Researcher: The target is a BRCT domain-containing protein from Bacteroidaceae: MRILGGKGIVITGNFSIEREEIKTFLMKIGGQIKSGITGKVDFVFAGEDCGWSKIQKINDLNQSKKANIRILNEADLNYLIKKYGI

The starting binder is a nanobody: QVQLQESGGGLVQAGGSLRLSCKASGIILSDYVTTWYRQAPGKERELVALIYLMGGTSTVDSVKGRFTISRDNVQNTVYLEMNNLKPEDTAVYYCNAQGIFTPPNYWGQGTQVTVSS

In silico complex, binder last:
């Protein structure tokens, strides 16, 4: 199932899961990994030490209608892996 | 059909406390990332706190230690506990619910919080 089909994704901050495993899973369900937070991003997976400045940048982009970015954390990622990873 | 209803705002003296509620109907908030925003007069709407899908939370530094976001899945309600309120916290507070995969996000109509000095 490709539930993230065509969606832009940024992974930032520290995760207990290896970054390449996160990328592999998200790409398997259709996501496109991006290097920076821009209007082309649909999801940001924010790890433990993700600074508030990045959350504020996402909010600024959404408020200016340049983006519609959803913010998820590692617990949310683990939920998605459990639900769609097999 | 989908409604987010904020309540709990009002007039309070500096140092006081308020608890805001965002009760949802038509959606189950545990399937959404729920965010409190605020907008002071003449200012841009700013993000204050969010609760992630699985229950983790984050708050803006200016209210850290004073505001706490939480969710009651039985009541389908998200709360913002506001303590040690300051005049600069005066704003209309809005609840927002964002689905992971569905485009519509939902907004409440807002509740006014006024903190007198």
């Amino acid at each position: 199932m490709r539930i993230l089909g065509g969606k832009g994704i940024v992974i930032t901050g520290n995760f207990s899961i290896e970054r390449e495993e996160i990328k592999t899973f998200l790409m398997k369900i259709g996501g496109q990994i991006k290097s920076g937070i821009t209007g082309k991003v649909d999801f940001v997976f924010a790890g433990e030490d993700c600074g508030w400045s990045k959350i504020q940048k996402i909010n600024d982009l959404n408020q200016s209608k340049k983006a519609n970015i959803r913010i998820l954390n590692e617990a949310d990622l683990n939920y998605l892996i459990k639900k769609y990873g097999i | 059909q989908v409604q987010l209803q904020e309540s709990g705002g009002g007039l309070v003296q500096a140092g006081g406390s308020l608890r805001l509620s965002c009760k949802a109907s038509g959606i189950i908030l545990s399937d959404y990332v729920t965010t409190w925003y605020r907008q002071a007069p003449g200012k841009e709407r700013e993000l204050v706190a969010l609760i992630y899908l699985m229950g983790g939370t984050s708050t803006v530094d200016s209210v850290k230690g004073r505001f706490t976001i939480s969710r009651d899945n039985v009541q389908n309600t998200v709360y913002l506990e506001m303590n040690n309120l300051k005049p600069e916290d005066t704003a209309v507070y809005y609840c927002n619910a964002q689905g992971i995969f569905t485009p519509p996000n939902y907004w409440g109509q807002g509740t006014q919080v006024t903190v007198s000095s």

Where does it sit?

Modeller: The structures are computed, and every verdict on binding is a prediction drawn from a modelled interface, with nothing measured. Numbering runs sequentially along each chain, without an antibody scheme.

The binder's CDR2 lies against the target from I71 to Y79. In CDR3, F101 nestles among target I3, L4, L80 and Y84, while G99 and T102 make backbone hydrogen bonds with target R70. The framework meets target W52, N59 and Q63. Each trial is compared with the reference, the best design so far.

Researcher: Binder M54, in CDR2, rests against target A75, D76 and Y79, with a backbone hydrogen bond to D76. Does M54Y favour binding or disfavour it?

Modeller: It strongly disfavours predicted binding, so M54 stays. No reliable pose emerges to show new contacts. A rigid ring may not fit where flexible methionine does.

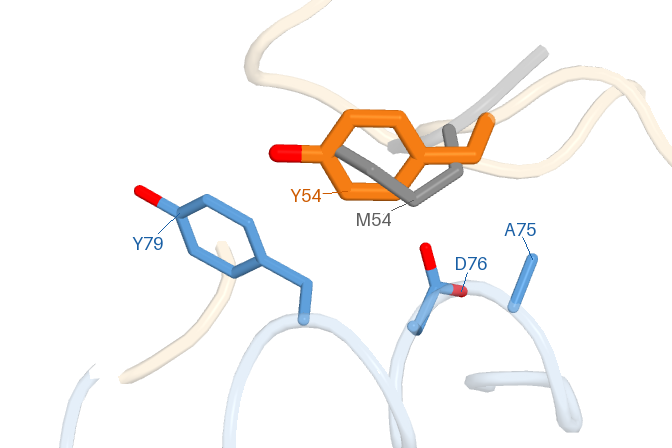
M54Y beside target A75, D76 and Y79, with the old side chain gray, the new one orange and target residues blue. Throughout, dashed lines are the polar contacts of just the one model drawn; the text goes by what most predictions agree on, which may be fewer bonds.

Researcher: Binder Y52, also in CDR2, lies against target I71, L72 and N73. What happens to binding with Y52I?

Modeller: Predicted binding falls sharply, and the mutation is dropped. The variant cannot be placed with confidence. Isoleucine is hydrophobic, but probably cannot replace the ring's broad face.

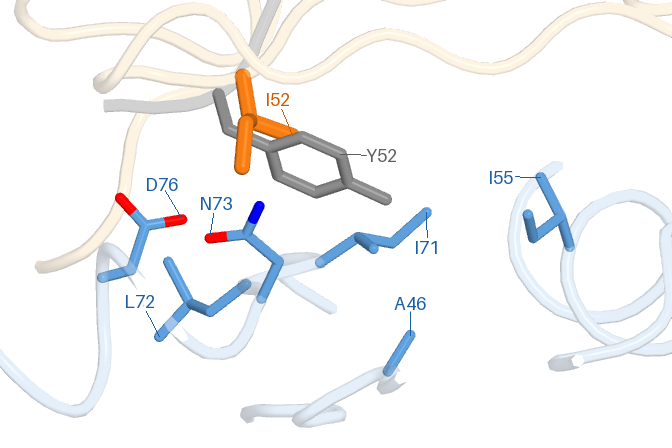
Y52I with target residues including I71, L72 and N73.

Researcher: Binder V33, in CDR1, only grazes target I71 and L72. Say whether V33I hurts or helps.

Modeller: It helps in the prediction and joins the reference. I33 packs against target R70 and L72, so the extra carbon plausibly closes a small gap.

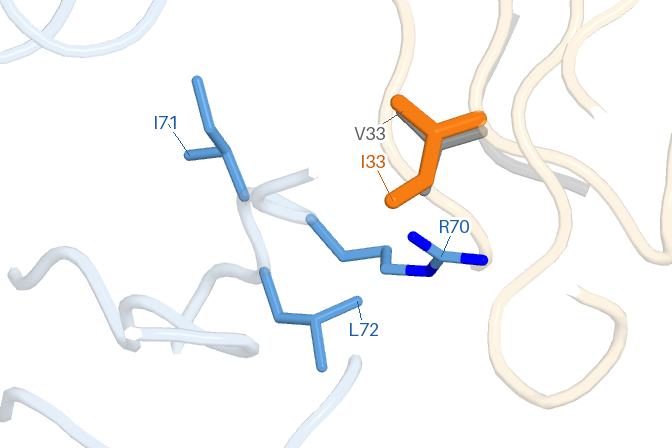
V33I with target R70, I71 and L72.

Researcher: Back at binder Y52, against target I71, L72 and N73, is Y52N tolerated without loss of affinity?

Modeller: No, much predicted affinity is lost, and tyrosine stays. There is no dependable pose. A small polar amide likely leaves the ring's space unfilled.

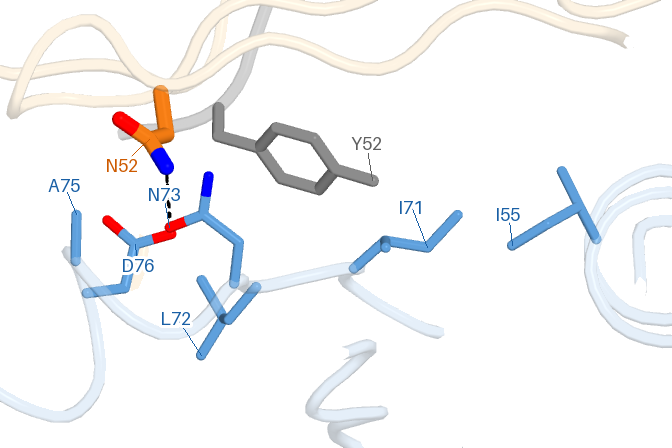
Y52N with target residues including I71, L72 and N73.

Researcher: Binder I33 contacts target R70 and L72. True or false: I33L would outperform the reference.

Modeller: False, the two are predicted to roughly tie, so I33 remains. Leucine keeps the packing on target R70 but not L72, suggesting some freedom of shape at this size.

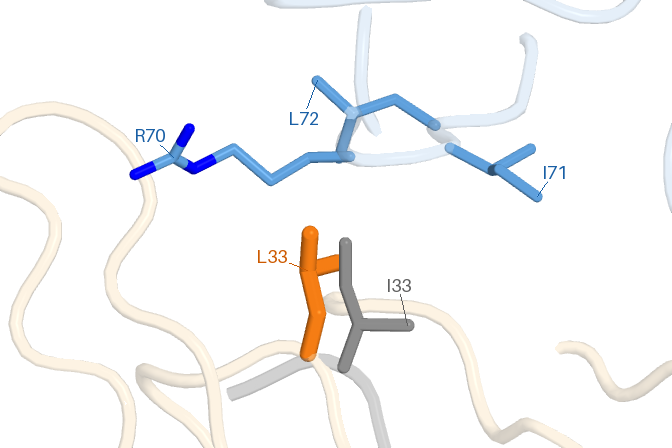
I33L with target R70, I71 and L72.

Researcher: Binder L53, in CDR2, leans on target D76 and Y79 and has a backbone hydrogen bond to D76. Would L53M make the binder better?

Modeller: Probably not; it looks far worse and is discarded. The model finds no convincing pose. Leucine's branched shape may support the loop in a way that methionine cannot.

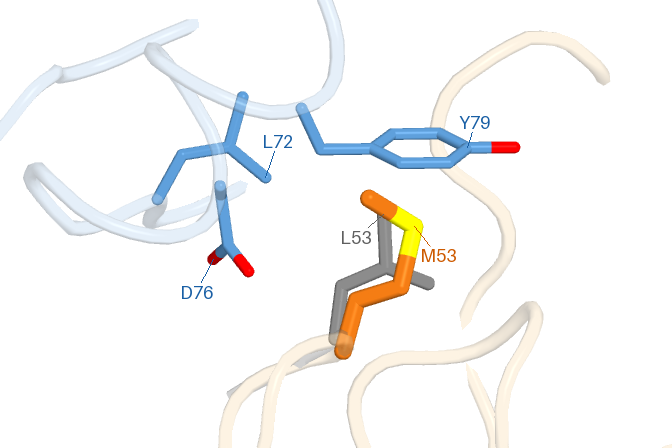
L53M with target L72, D76 and Y79.

Researcher: Y52D replaces the binder ring lying on target I71, L72 and N73. Does it favour binding or disfavour it?

Modeller: It heavily disfavours modelled binding and gives no trustworthy pose, so Y52 is kept. Repulsion from target D76 could contribute, but hydrophobic, neutral polar and acidic replacements all fail, which points to the missing ring.

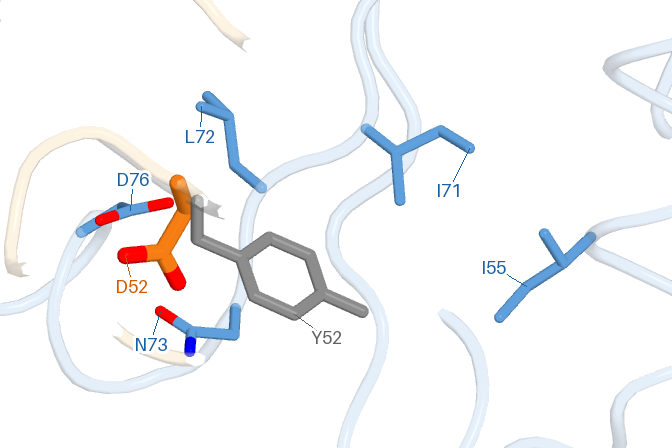
Y52D laid onto the earlier design's pose, with target I55, I71, L72, N73 and D76.

Researcher: Suppose L53V shortens the binder side chain resting on target D76 and Y79. What happens to binding?

Modeller: It is predicted to drop steeply, so leucine stays. The pose is too uncertain to explain why, but with methionine also failing, hydrophobicity alone seems insufficient.

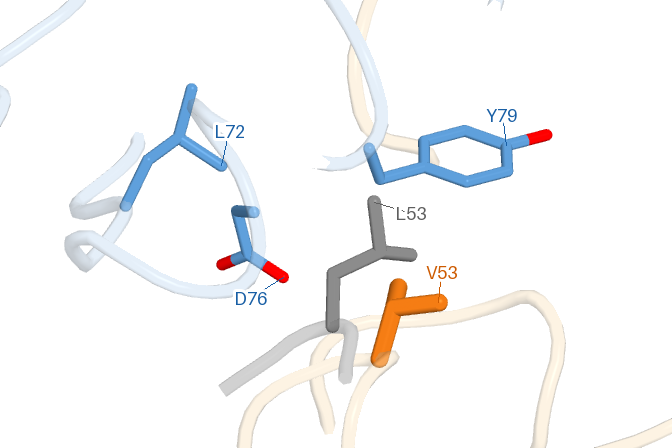
L53V with target L72, D76 and Y79.

Researcher: Binder S58, in CDR2, just brushes target W52 and I55. Does S58R hurt or help?

Modeller: It helps predicted binding and is carried forward. R58 lies against target W52 and hydrogen-bonds to the backbone of target C50. That longer reach apparently outweighs binder L53 losing its packing and backbone bond with target D76.

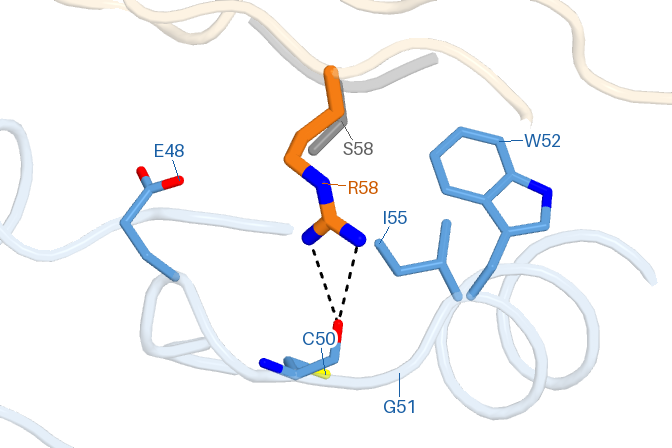
S58R with target E48, C50, G51, W52 and I55.

Researcher: Binder P104, in CDR3, makes no lasting contact with the target. Is P104A tolerated without loss of affinity?

Modeller: Yes, and predicted affinity even improves, so it enters the reference. A104 only skims target N68. Elsewhere, binder T102 regains a backbone bond to target R70, while binder L47 leaves target N59. The benefit may be indirect, with proline's removal letting the loop settle.

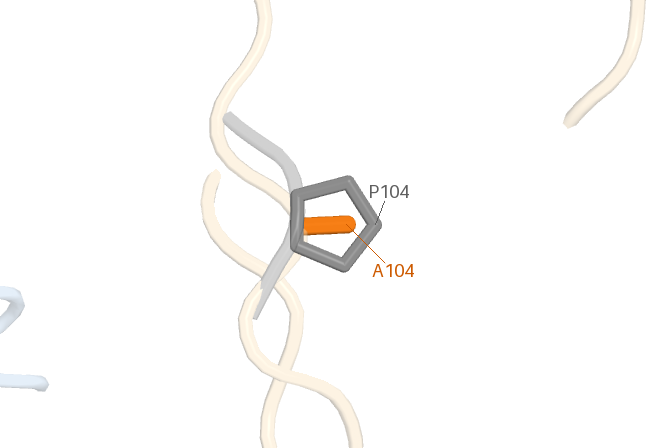
P104A, with no target residue near enough to draw.

Researcher: Binder P103, next door, has a backbone hydrogen bond with target N68. True or false: P103D would outperform the reference.

Modeller: True, by prediction, and it is kept. D103 retains that bond and forms salt bridges with target K7 and R70, which probably outweigh the like charge of nearby target D42. Binder L53 recovers its bond to target D76, binder N105 trades a hydrogen bond with target N68 for packing, and binder Y37 loses its bond to target N59.

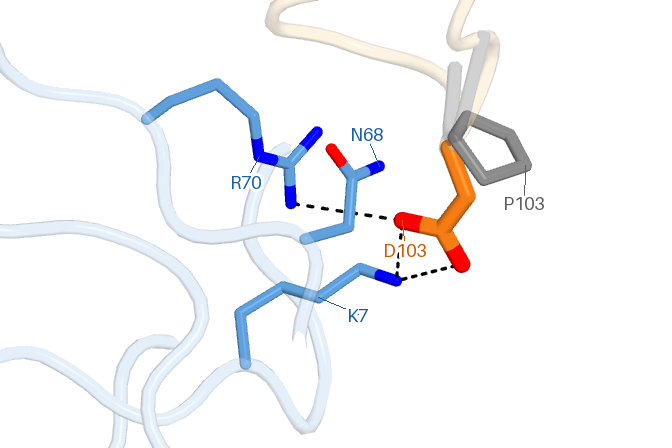
P103D with target K7, N68 and R70.

Researcher: Binder D103 now pairs with target K7 and R70. Would D103Y make the binder better?

Modeller: Probably not; it looks worse, so aspartate stays. Y103 hydrogen-bonds to target K7 and keeps the backbone bond to N68, but the salt bridges vanish. Contacts gained elsewhere with target L4, N59 and Q63 do not compensate, suggesting that the charge matters.

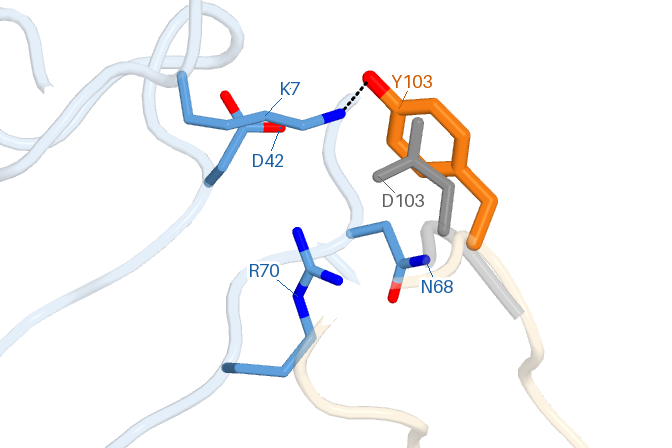
D103Y with target K7, D42, N68 and R70.

Researcher: Binder I100, in CDR3, sits against target F43. Does I100V favour binding or disfavour it?

Modeller: Neither, it seems from the prediction, and I100 remains. Valine makes only glancing contact with target F43, R70 and L72, so close packing here may contribute little.

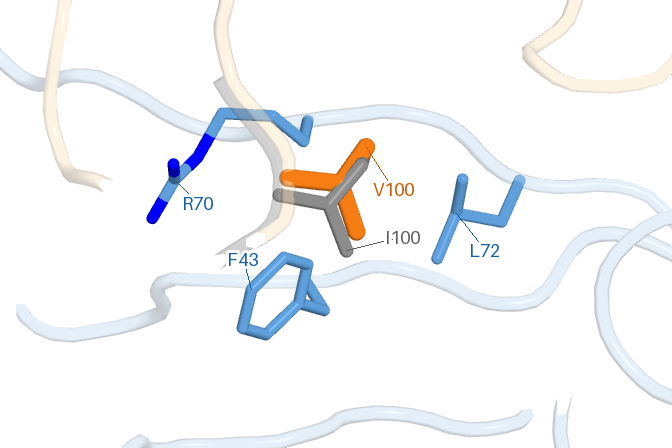
I100V with target F43, R70 and L72.

Researcher: Binder R58 touches target W52 and the backbone of C50. If R58Y is introduced, what happens to binding?

Modeller: Predicted binding stays about level, so the reference keeps arginine. Tyrosine packs against target I55 instead, and binder L47 loses contact with target W52. Two long side chains apparently use this surface in different ways.

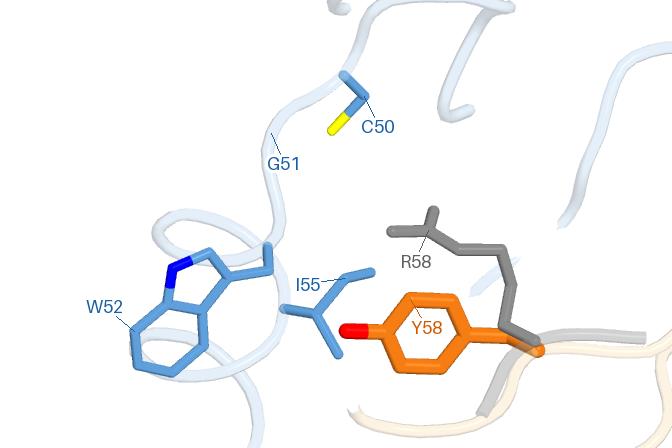
R58Y with target C50, G51, W52 and I55.

Researcher: Binder Q98, in CDR3, lies along target R70 and hydrogen-bonds to target N68 and the I69 backbone. Say whether Q98R hurts or helps.

Modeller: Neither, as modelled, so Q98 stays. R98 keeps the target N68 bond and R70 packing, loses the I69 bond and reaches target N62. Contacts also shift elsewhere, and the gains and losses seem to cancel.

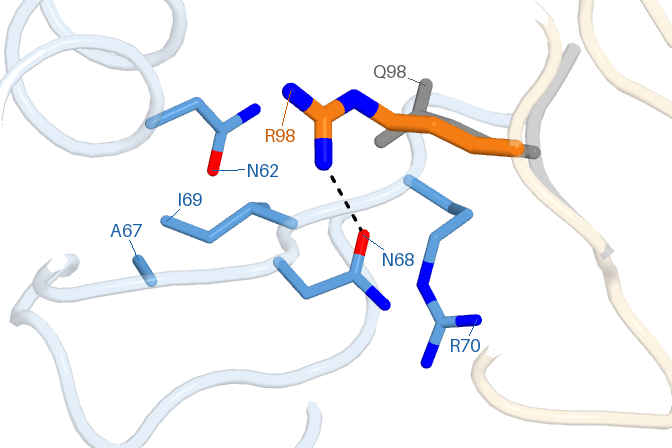
Q98R with target N62, A67, N68, I69 and R70.

Researcher: Given binder Q98's contacts with target N68, I69 and R70, is Q98Y tolerated without loss of affinity?

Modeller: No, predicted affinity falls greatly, and glutamine is retained. Y98 packs against target F43 and R70 but makes neither hydrogen bond. Binder G99 loses its backbone bond to target R70, and binder L47 and R58 come off target W52, with R58 meeting target I55. The ring may push the interface out of alignment.

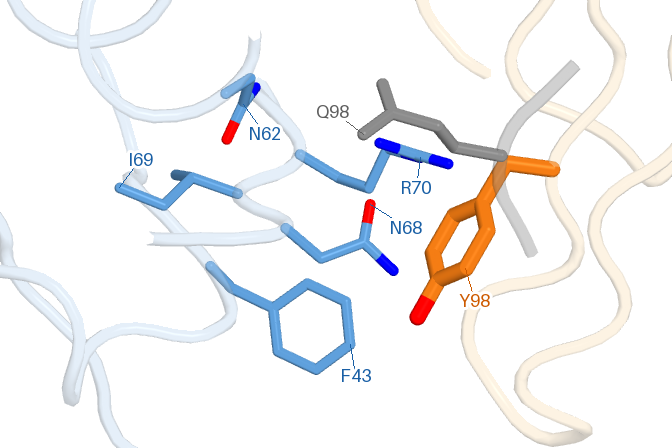
Q98Y with target F43, N62, N68, I69 and R70.

Researcher: Which design is best overall?

Modeller: The one carrying V33I, S58R, P103D and P104A, predicted to bind far better than the start: QVQLQESGGGLVQAGGSLRLSCKASGIILSDYITTWYRQAPGKERELVALIYLMGGTRTVDSVKGRFTISRDNVQNTVYLEMNNLKPEDTAVYYCNAQGIFTDANYWGQGTQVTVSS

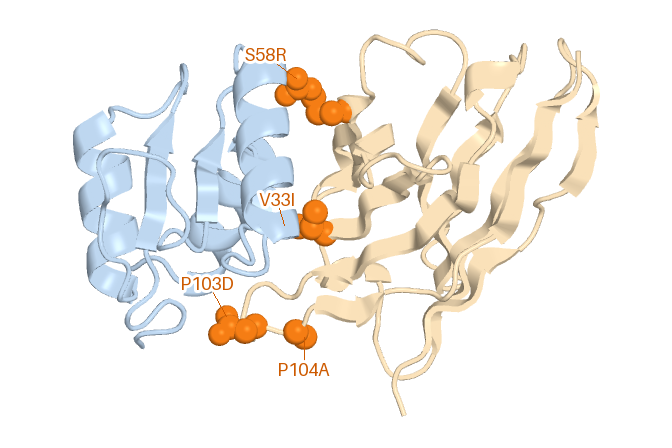
The final complex, with the target pale blue, the binder pale orange and side chains that differ from the start as orange spheres.

Researcher: What does this target want from a binder?

Modeller: The predictions favour keeping binder Y52, L53 and M54 against the target stretch from I71 to Y79. They also favour isoleucine or leucine at binder position 33 beside target R70, and a long side chain, arginine or tyrosine, at 58 near target W52 and I55.

In CDR3, they favour aspartate at 103 to pair with target K7 and R70, alanine over proline at 104, and a flexible hydrogen bonder, glutamine or arginine, at 98. Position 100 accepts isoleucine or valine. Binder F101's hydrophobic contacts and the backbone bonds of G99 and T102 also feature in the final interface, though no mutation tests those residues directly.

The changes to avoid, on these predictions, are removing the ring at 52, swapping leucine at 53 even for methionine or valine, putting tyrosine at 54 or 98, and giving up the negative charge at 103.